The target is a DNA alkylation repair protein from Cyanophyceae, or possibly one domain of it. The site is a mostly helical surface with a hydrophobic middle and charged edges.

Target sequence: MVAECLLEEEDELVQKGCGWMLKAASKSYPDDVFKFVLRYQGQLPRSVVRTAIAKLSDSQRQQVLKHKATSC

Starting design, an 82-residue minibinder: GEIEERIKELEKEMEKVLKENPGISPFFVLDFKDLFRTALDNLEKEGYDSPEYLEKFRRNASAIMRAMARAFKEAKEEKEQQ

In silico complex, binder last:
């Protein structure tokens, strides 16, 4: 089964930029970014997920990491 | 320049998202534009400002924006149903 990926680009710089935007958004919208990542992490590269959650609370980070799914 | 053109394209997509999802917060969609501009400015500072790279970044940022808008709409609808 081929997992559907949200991002169609494998370029590391593009992926880093996307992760950075989510991390920056989490400063103003931490719960919304948390819910988004928790729902979509199986459709995101792991590097994007790790960057996106870097500023979330320890509890939210652990919930994302515990809910490990097949990733892009 | 190329950065302004990518921002204009993102703005068109943001307007579509707002029309299709009237329940999402317009404030979040507007903040996403500012975050996108900041990312483009950073890419330019590092010398990664070719039209090809910027368009790839815009397409992926747009995919994230649409997925976030859908997730926010679903979360809001759950609260209102309760």
């Amino acid at each position: 089964m081929v997992a559907e990926c949200l991002l169609e680009e494998e370029d590391e710089l593009v992926q880093k930029g996307c992760g950075w935007m989510l991390k920056a958004a989490s400063k103003s919208y931490p719960d919304d970014v948390f819910k988004f990542v928790l729902r979509y992490q199986g459709q995101l590269p792991r590097s994007v997920v790790r960057t996106a959650i870097a500023k979330l609370s320890d509890s939210q980070r652990q919930q994302v990491l515990k809910h490990k799914a097949t990733s892009c | 320049g190329e950065i302004e053109e990518r921002i204009k394209e993102l703005e068109k997509e943001m307007e579509k998202v707002l029309k299709e999802n009237p329940g999402i917060s317009p404030f979040f969609v507007l903040d996403f534009k500012d975050l996108f501009r900041t990312a483009l400015d950073n890419l330019e500072k590092e010398g990664y400002d070719s039209p090809e790279y910027l368009e790839k970044f815009r397409r992926n940022a747009s995919a994230i924006m649409r997925a976030m808008a859908r997730a926010f709409k679903e979360a809001k609808e759950e609260k209102e149903q309760q």

All structures and effects here come from computation, not from experiment. Swapped residues always belong to the binder, whose second and third helices face the target.

## Candidate 1

The swaps are phenylalanine in place of Tyr53, isoleucine in place of Phe57 and alanine in place of Arg59. Only Phe57 is firmly engaged, against the target's Val14, Gly17, Cys18 and Met21. The candidate underperforms the start in silico by a wide margin. It has no reliable modelled placement, so blaming the lost ring at 57 is only a guess.

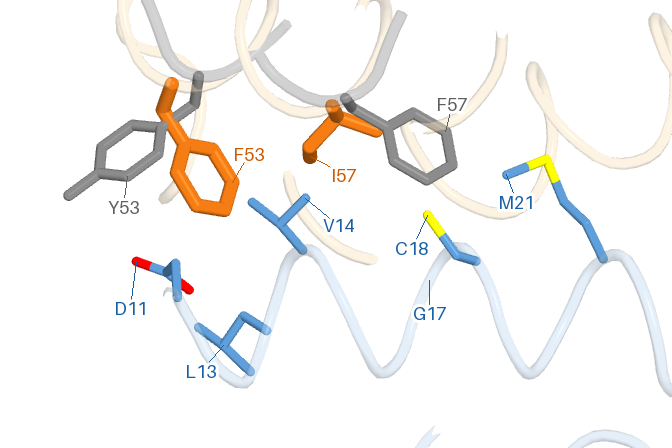
Swaps at 53 and 57 near the target's Val14 and Met21, with old side chains gray, new ones orange and target residues blue. These views use one predicted model apiece and draw its polar contacts as dashes; some don't hold up in repeat predictions, and the text doesn't count them.

## Candidate 2

Aspartate goes in place of Arg59, which has no lasting contact, and leucine in place of Arg70, which hydrogen-bonds to the target's Tyr40. In silico, the pair underperforms. Leucine only grazes Tyr40, and the binder's Ala67 loses it too, perhaps loosening this edge.

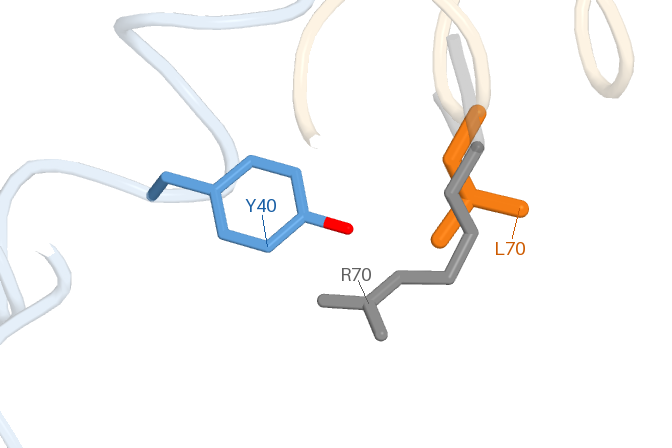
Leucine in place of Arg70, beside the target's Tyr40.

## Candidate 3

This candidate has glutamate in place of Leu35, methionine in place of Asn60 and tryptophan in place of Met68. Leu35 touches the target's Ala24 and Ala25, Asn60 hydrogen-bonds to its Glu8 and Glu9 backbone, and Met68 meets its Leu22 and Phe36. It underperforms in silico, and its position on the target is uncertain. Buried charge, lost hydrogen bonds or crowding could each be responsible.

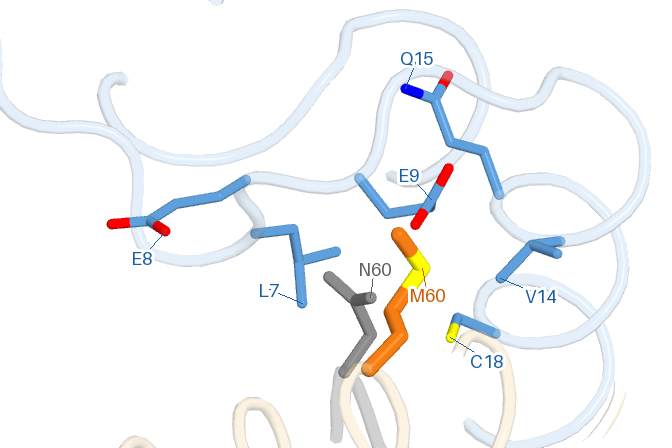
Methionine in place of Asn60, near the target's Leu7, Glu8 and Glu9.

## Candidate 4

Arginine goes in place of Asp31, methionine in place of Thr38 and leucine in place of Phe57. Asp31 hydrogen-bonds to the target's Tyr29, Thr38 touches its Trp20, and Phe57 covers its central helix. The result underperforms in silico. The Tyr29 bond disappears and Leu57 misses the target's Cys18 and Met21, suggesting that leucine underfills this spot.

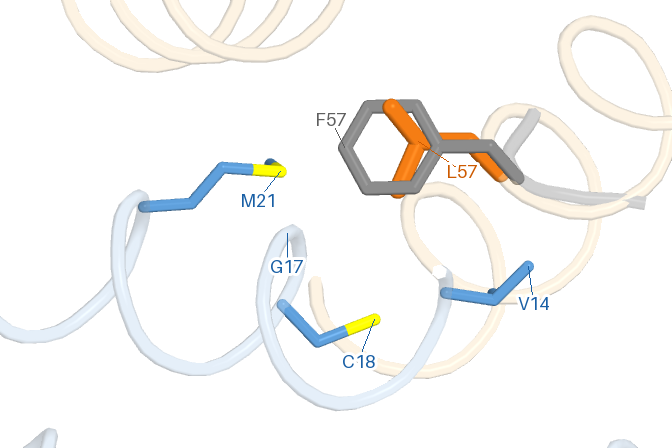
Leucine in place of Phe57, with the target's Val14, Gly17, Cys18 and Met21.

## Candidate 5

Here methionine stands in place of Phe27, which rests on the target's Tyr29, and tyrosine in place of Ala67, which touches its Leu6, Phe36 and Tyr40. Performance in silico is about level, and neither swap is kept. The binder's Glu78 gains a salt bridge to the target's Arg39, possibly offsetting lost contact with its Phe36 and the lost Tyr40 hydrogen bond.

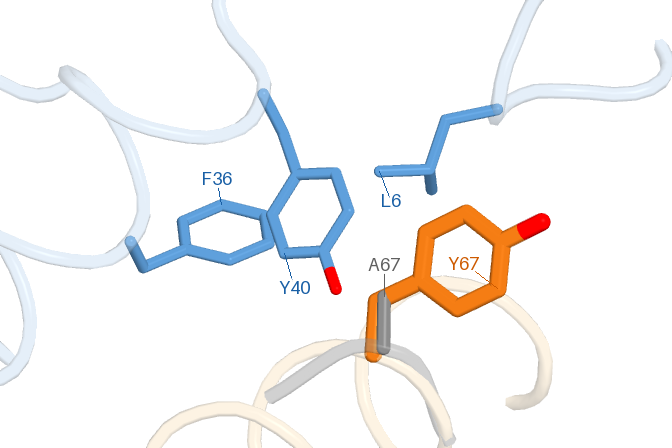
Tyrosine in place of Ala67, among the target's Leu6, Phe36 and Tyr40.

## Candidate 6

Phenylalanine goes in place of Asp31, the partner of the target's Tyr29, and lysine in place of Tyr53, which brushes its Asp11 and Val14. Together they underperform in silico. Phe31 touches the target's Ala25, Ser28 and Tyr29 but cannot hydrogen-bond, while Lys53 finds no partner. As in candidate 4, that missing bond may matter.

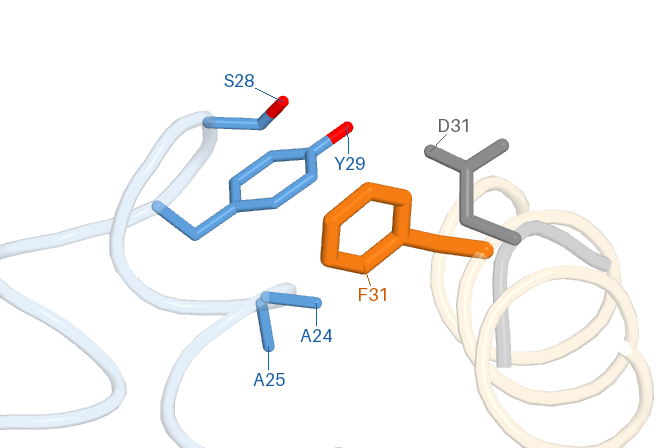
Phenylalanine in place of Asp31, near the target's Ala25, Ser28 and Tyr29.

## Candidate 7

The swaps are glutamate in place of Phe27, beside the target's Tyr29, and leucine in place of Ala67, beside its Leu6, Phe36 and Tyr40. This design underperforms in silico. Glu27 hardly reaches Tyr29 and Leu67 retains only Phe36, so thinner packing is a plausible cause.

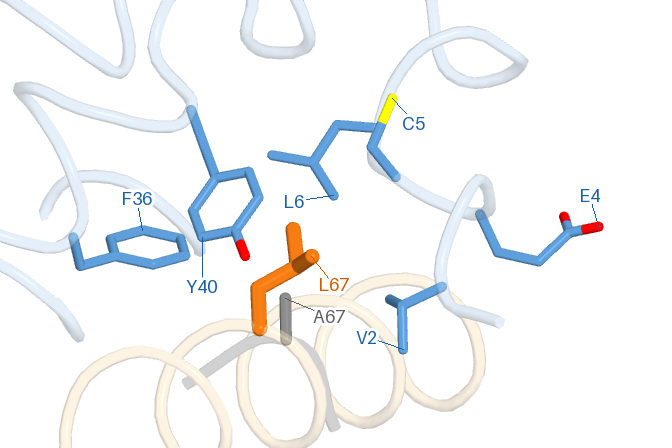
Leucine in place of Ala67, with the target's Leu6, Phe36 and Tyr40.

## Candidate 8

Leucine goes in place of Arg6, glycine in place of Phe27 and leucine in place of Ile64. Arg6 is off the interface, Phe27 touches the target's Tyr29, and Ile64 meets its Leu7, Cys18 and Leu22. In silico the design holds roughly even, so the start remains the best design so far. Gly27 hydrogen-bonds to Tyr29 through its backbone, and Leu64 shifts to the target's Leu22 and Phe36. The ring at 27 appears dispensable.

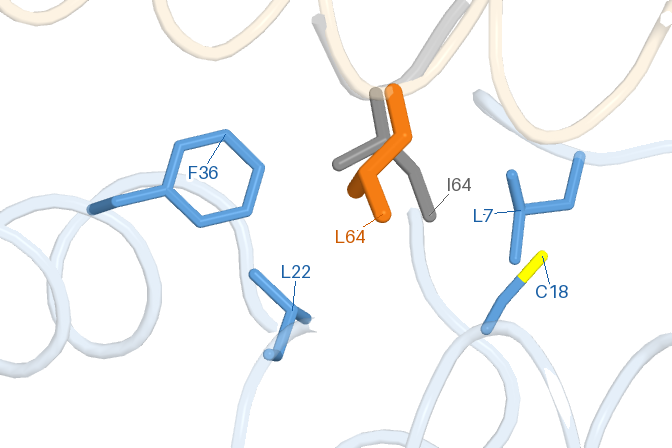
Leucine in place of Ile64, among the target's Leu7, Cys18, Leu22 and Phe36.

## Candidate 9

Glycine goes in place of Phe27, arginine in place of Asn42 and leucine in place of Ala71. Phe27 rests on the target's Tyr29, while Asn42 and Ala71 only skim its Trp20 and Tyr40, respectively. The candidate outperforms the start in silico, and all three swaps carry forward. Arg42 lies against Trp20, and Leu71 reaches the target's Lys35, Phe36 and Arg39. The longer side chains probably fill unused space, though neither is tested alone.

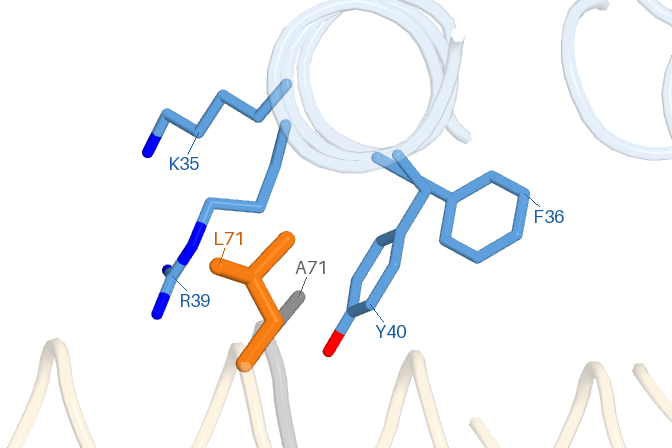
Leucine in place of Ala71, by the target's Lys35, Phe36, Arg39 and Tyr40.

## Candidate 10

Lysine goes in place of Ala67, now touching the target's Leu6 and Tyr40, and tyrosine in place of Arg70, now barely reaching that Tyr40. Against the best design so far, this underperforms in silico. Lys67 adds contact with the target's Phe36, while Tyr70 stays peripheral. A charge among hydrophobic residues may be costly.

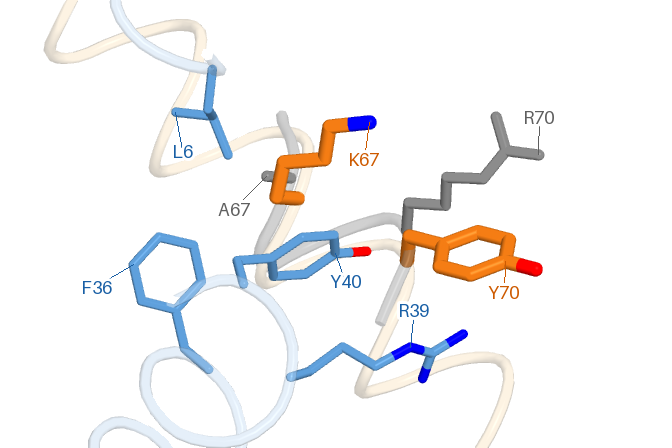
Swaps at 67 and 70, near the target's Leu6, Phe36, Arg39 and Tyr40.

## Candidate 11

This one has glutamine in place of Glu46, arginine in place of Tyr53 and valine in place of Ile64. Glu46 pairs with the target's Lys16, Tyr53 contacts its Leu13 and Val14, and Ile64 spans its hydrophobic middle. The combination underperforms in silico. Arg53 pairs with the target's Asp11, but the Lys16 salt bridge goes, and the shorter Val64 loses the target's Leu7, Cys18 and Met21. Those losses likely outweigh the gain.

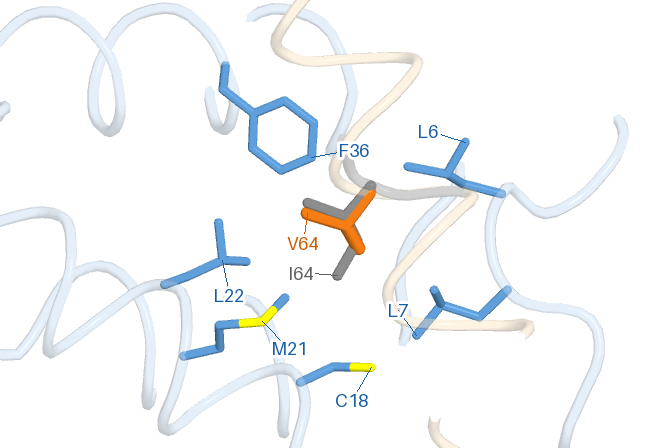
Valine in place of Ile64, with the target's Leu7, Cys18, Met21, Leu22 and Phe36.

## Candidate 12

Aspartate goes in place of Tyr53, which packs against the target's Leu13 and Val14 and hydrogen-bonds to the Leu13 backbone. Methionine goes in place of Phe72, which touches the target's Asp32. The pair strongly outperforms the best design so far in silico, and both swaps stay. Asp53 still touches Leu13, and Met72 keeps Asp32. The binder's Lys56 moves its salt bridge from the target's Glu9 to Asp11, and the binder's Leu43 gains Leu13. A smaller residue at 53 may let these neighbours settle, but either swap could contribute.

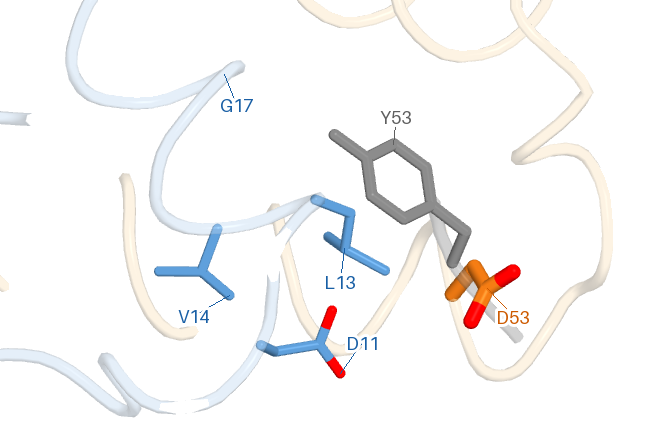
Aspartate in place of Tyr53, near the target's Asp11, Leu13 and Val14.

## Candidate 13

Isoleucine goes in place of Phe36, leucine in place of Arg42 and glutamine in place of Lys56. The old residues respectively graze the target's Met21, lie on its Trp20 and pair with its Asp11. In silico, the design underperforms badly. Ile36 gains packing on Met21, but Leu42 loses Trp20, and neutral Gln56 turns to the target's Glu9 and Glu10. The binder's Asp53 now sits near Asp11, a repulsion that lysine may have been offsetting.

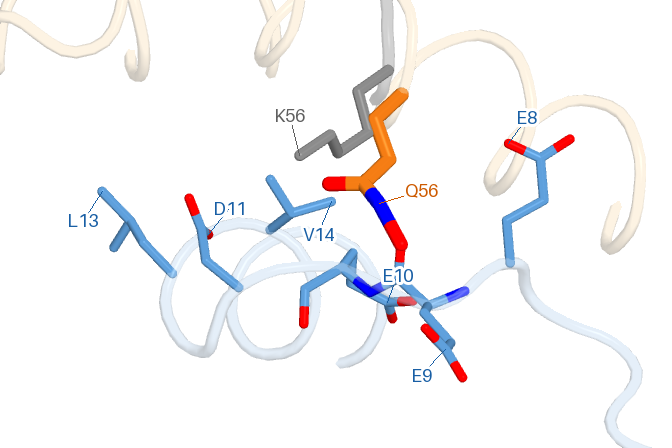
Glutamine in place of Lys56, by the target's Glu9, Glu10 and Asp11.

## Candidate 14

The swaps are tryptophan in place of Leu43, valine in place of Phe57 and glutamine in place of Leu71. Leu43 touches the target's Leu13, Gly17 and Trp20, Phe57 its Gly17, Cys18 and Met21, and Leu71 its Phe36, Arg39 and Tyr40. This candidate underperforms by far in silico. Trp43 loses Trp20, Val57 only brushes the target's Val14, and Gln71 gives up Arg39 and Tyr40. Weakened packing across the site is the likely cause.

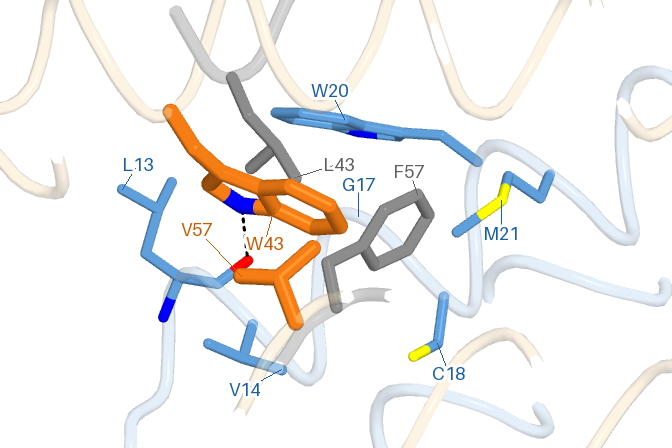
Swaps at 43 and 57, over the target's Leu13, Gly17, Trp20 and Met21.

## Candidate 15

Tyrosine goes in place of Phe28, lysine in place of Arg42 and histidine in place of Lys56, which contact the target's Tyr29, Trp20 and Asp11, respectively. The design underperforms sharply in silico. Tyr28 nearly loses Tyr29, Lys42 keeps Trp20, and His56 hydrogen-bonds to the target's Glu8 and Asp11 without a salt bridge. With candidate 13, this suggests that 56 needs a full positive charge, although both candidates also remove Arg42.

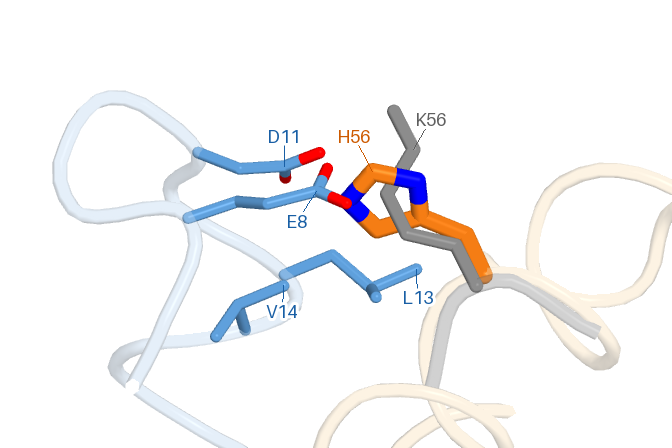
Histidine in place of Lys56, near the target's Glu8 and Asp11.

## Candidate 16

Leucine goes in place of Ile64, which touches the target's Leu7, Cys18, Leu22 and Phe36, and glutamate in place of Ala75, which has no steady partner. In silico, this underperforms the best design so far. Leu64 keeps the same partners, while Glu75 pairs with the target's Lys35 but approaches its Asp32. Since Leu64 is tolerated in candidate 8, that repulsion is a reasonable suspect.

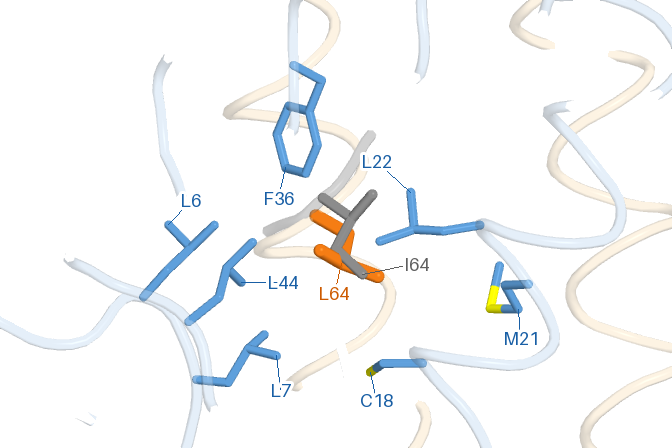
Leucine in place of Ile64, with the target's Leu7, Cys18, Leu22 and Phe36.

## What the predictions favor

The overall best is candidate 12, carrying Gly27, Arg42, Asp53, Leu71 and Met72. It far outperforms the start in silico, with a confidently predicted interface.

Final design: GEIEERIKELEKEMEKVLKENPGISPGFVLDFKDLFRTALDRLEKEGYDSPEDLEKFRRNASAIMRAMARLMKEAKEEKEQQ

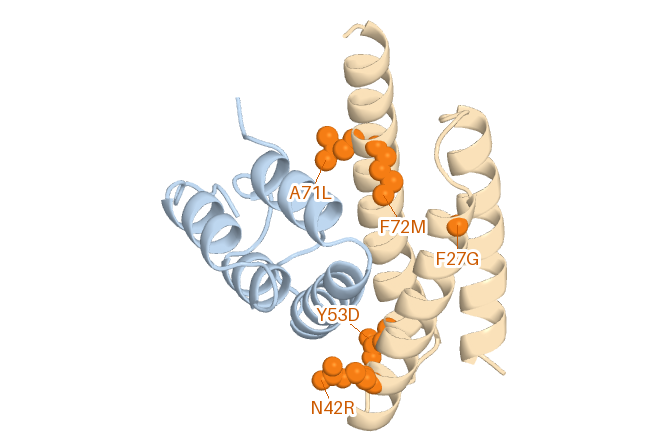
The final complex, with the target pale blue, the binder pale orange and side chains changed from the start as orange spheres.

Because swaps come in groups, preferences at single positions are inferences. The predictions favor a well-filled hydrophobic centre: the binder's Phe57 over the target's Gly17, Cys18 and Met21, its Ile64 against the target's Leu7, Leu22 and Phe36, and its Leu43 and Leu71 on either flank.

At the edges, they favor matched polar side chains. The binder's Lys56 pairs with the target's Asp11, and its Glu46 with the target's Lys16. Its Arg42 covers the target's Trp20, while its Asp31 and Asn60 hydrogen-bond to the target's Tyr29 and Glu8. Position 53 does best with a small acidic residue, 67 gains nothing evident from growing beyond alanine, and 27 needs no ring.

They disfavor smaller side chains at 57, valine at 64, removing the charge at 56, polar residues in the hydrophobic patch, and uncompensated acids beside the target's Asp11 or Asp32.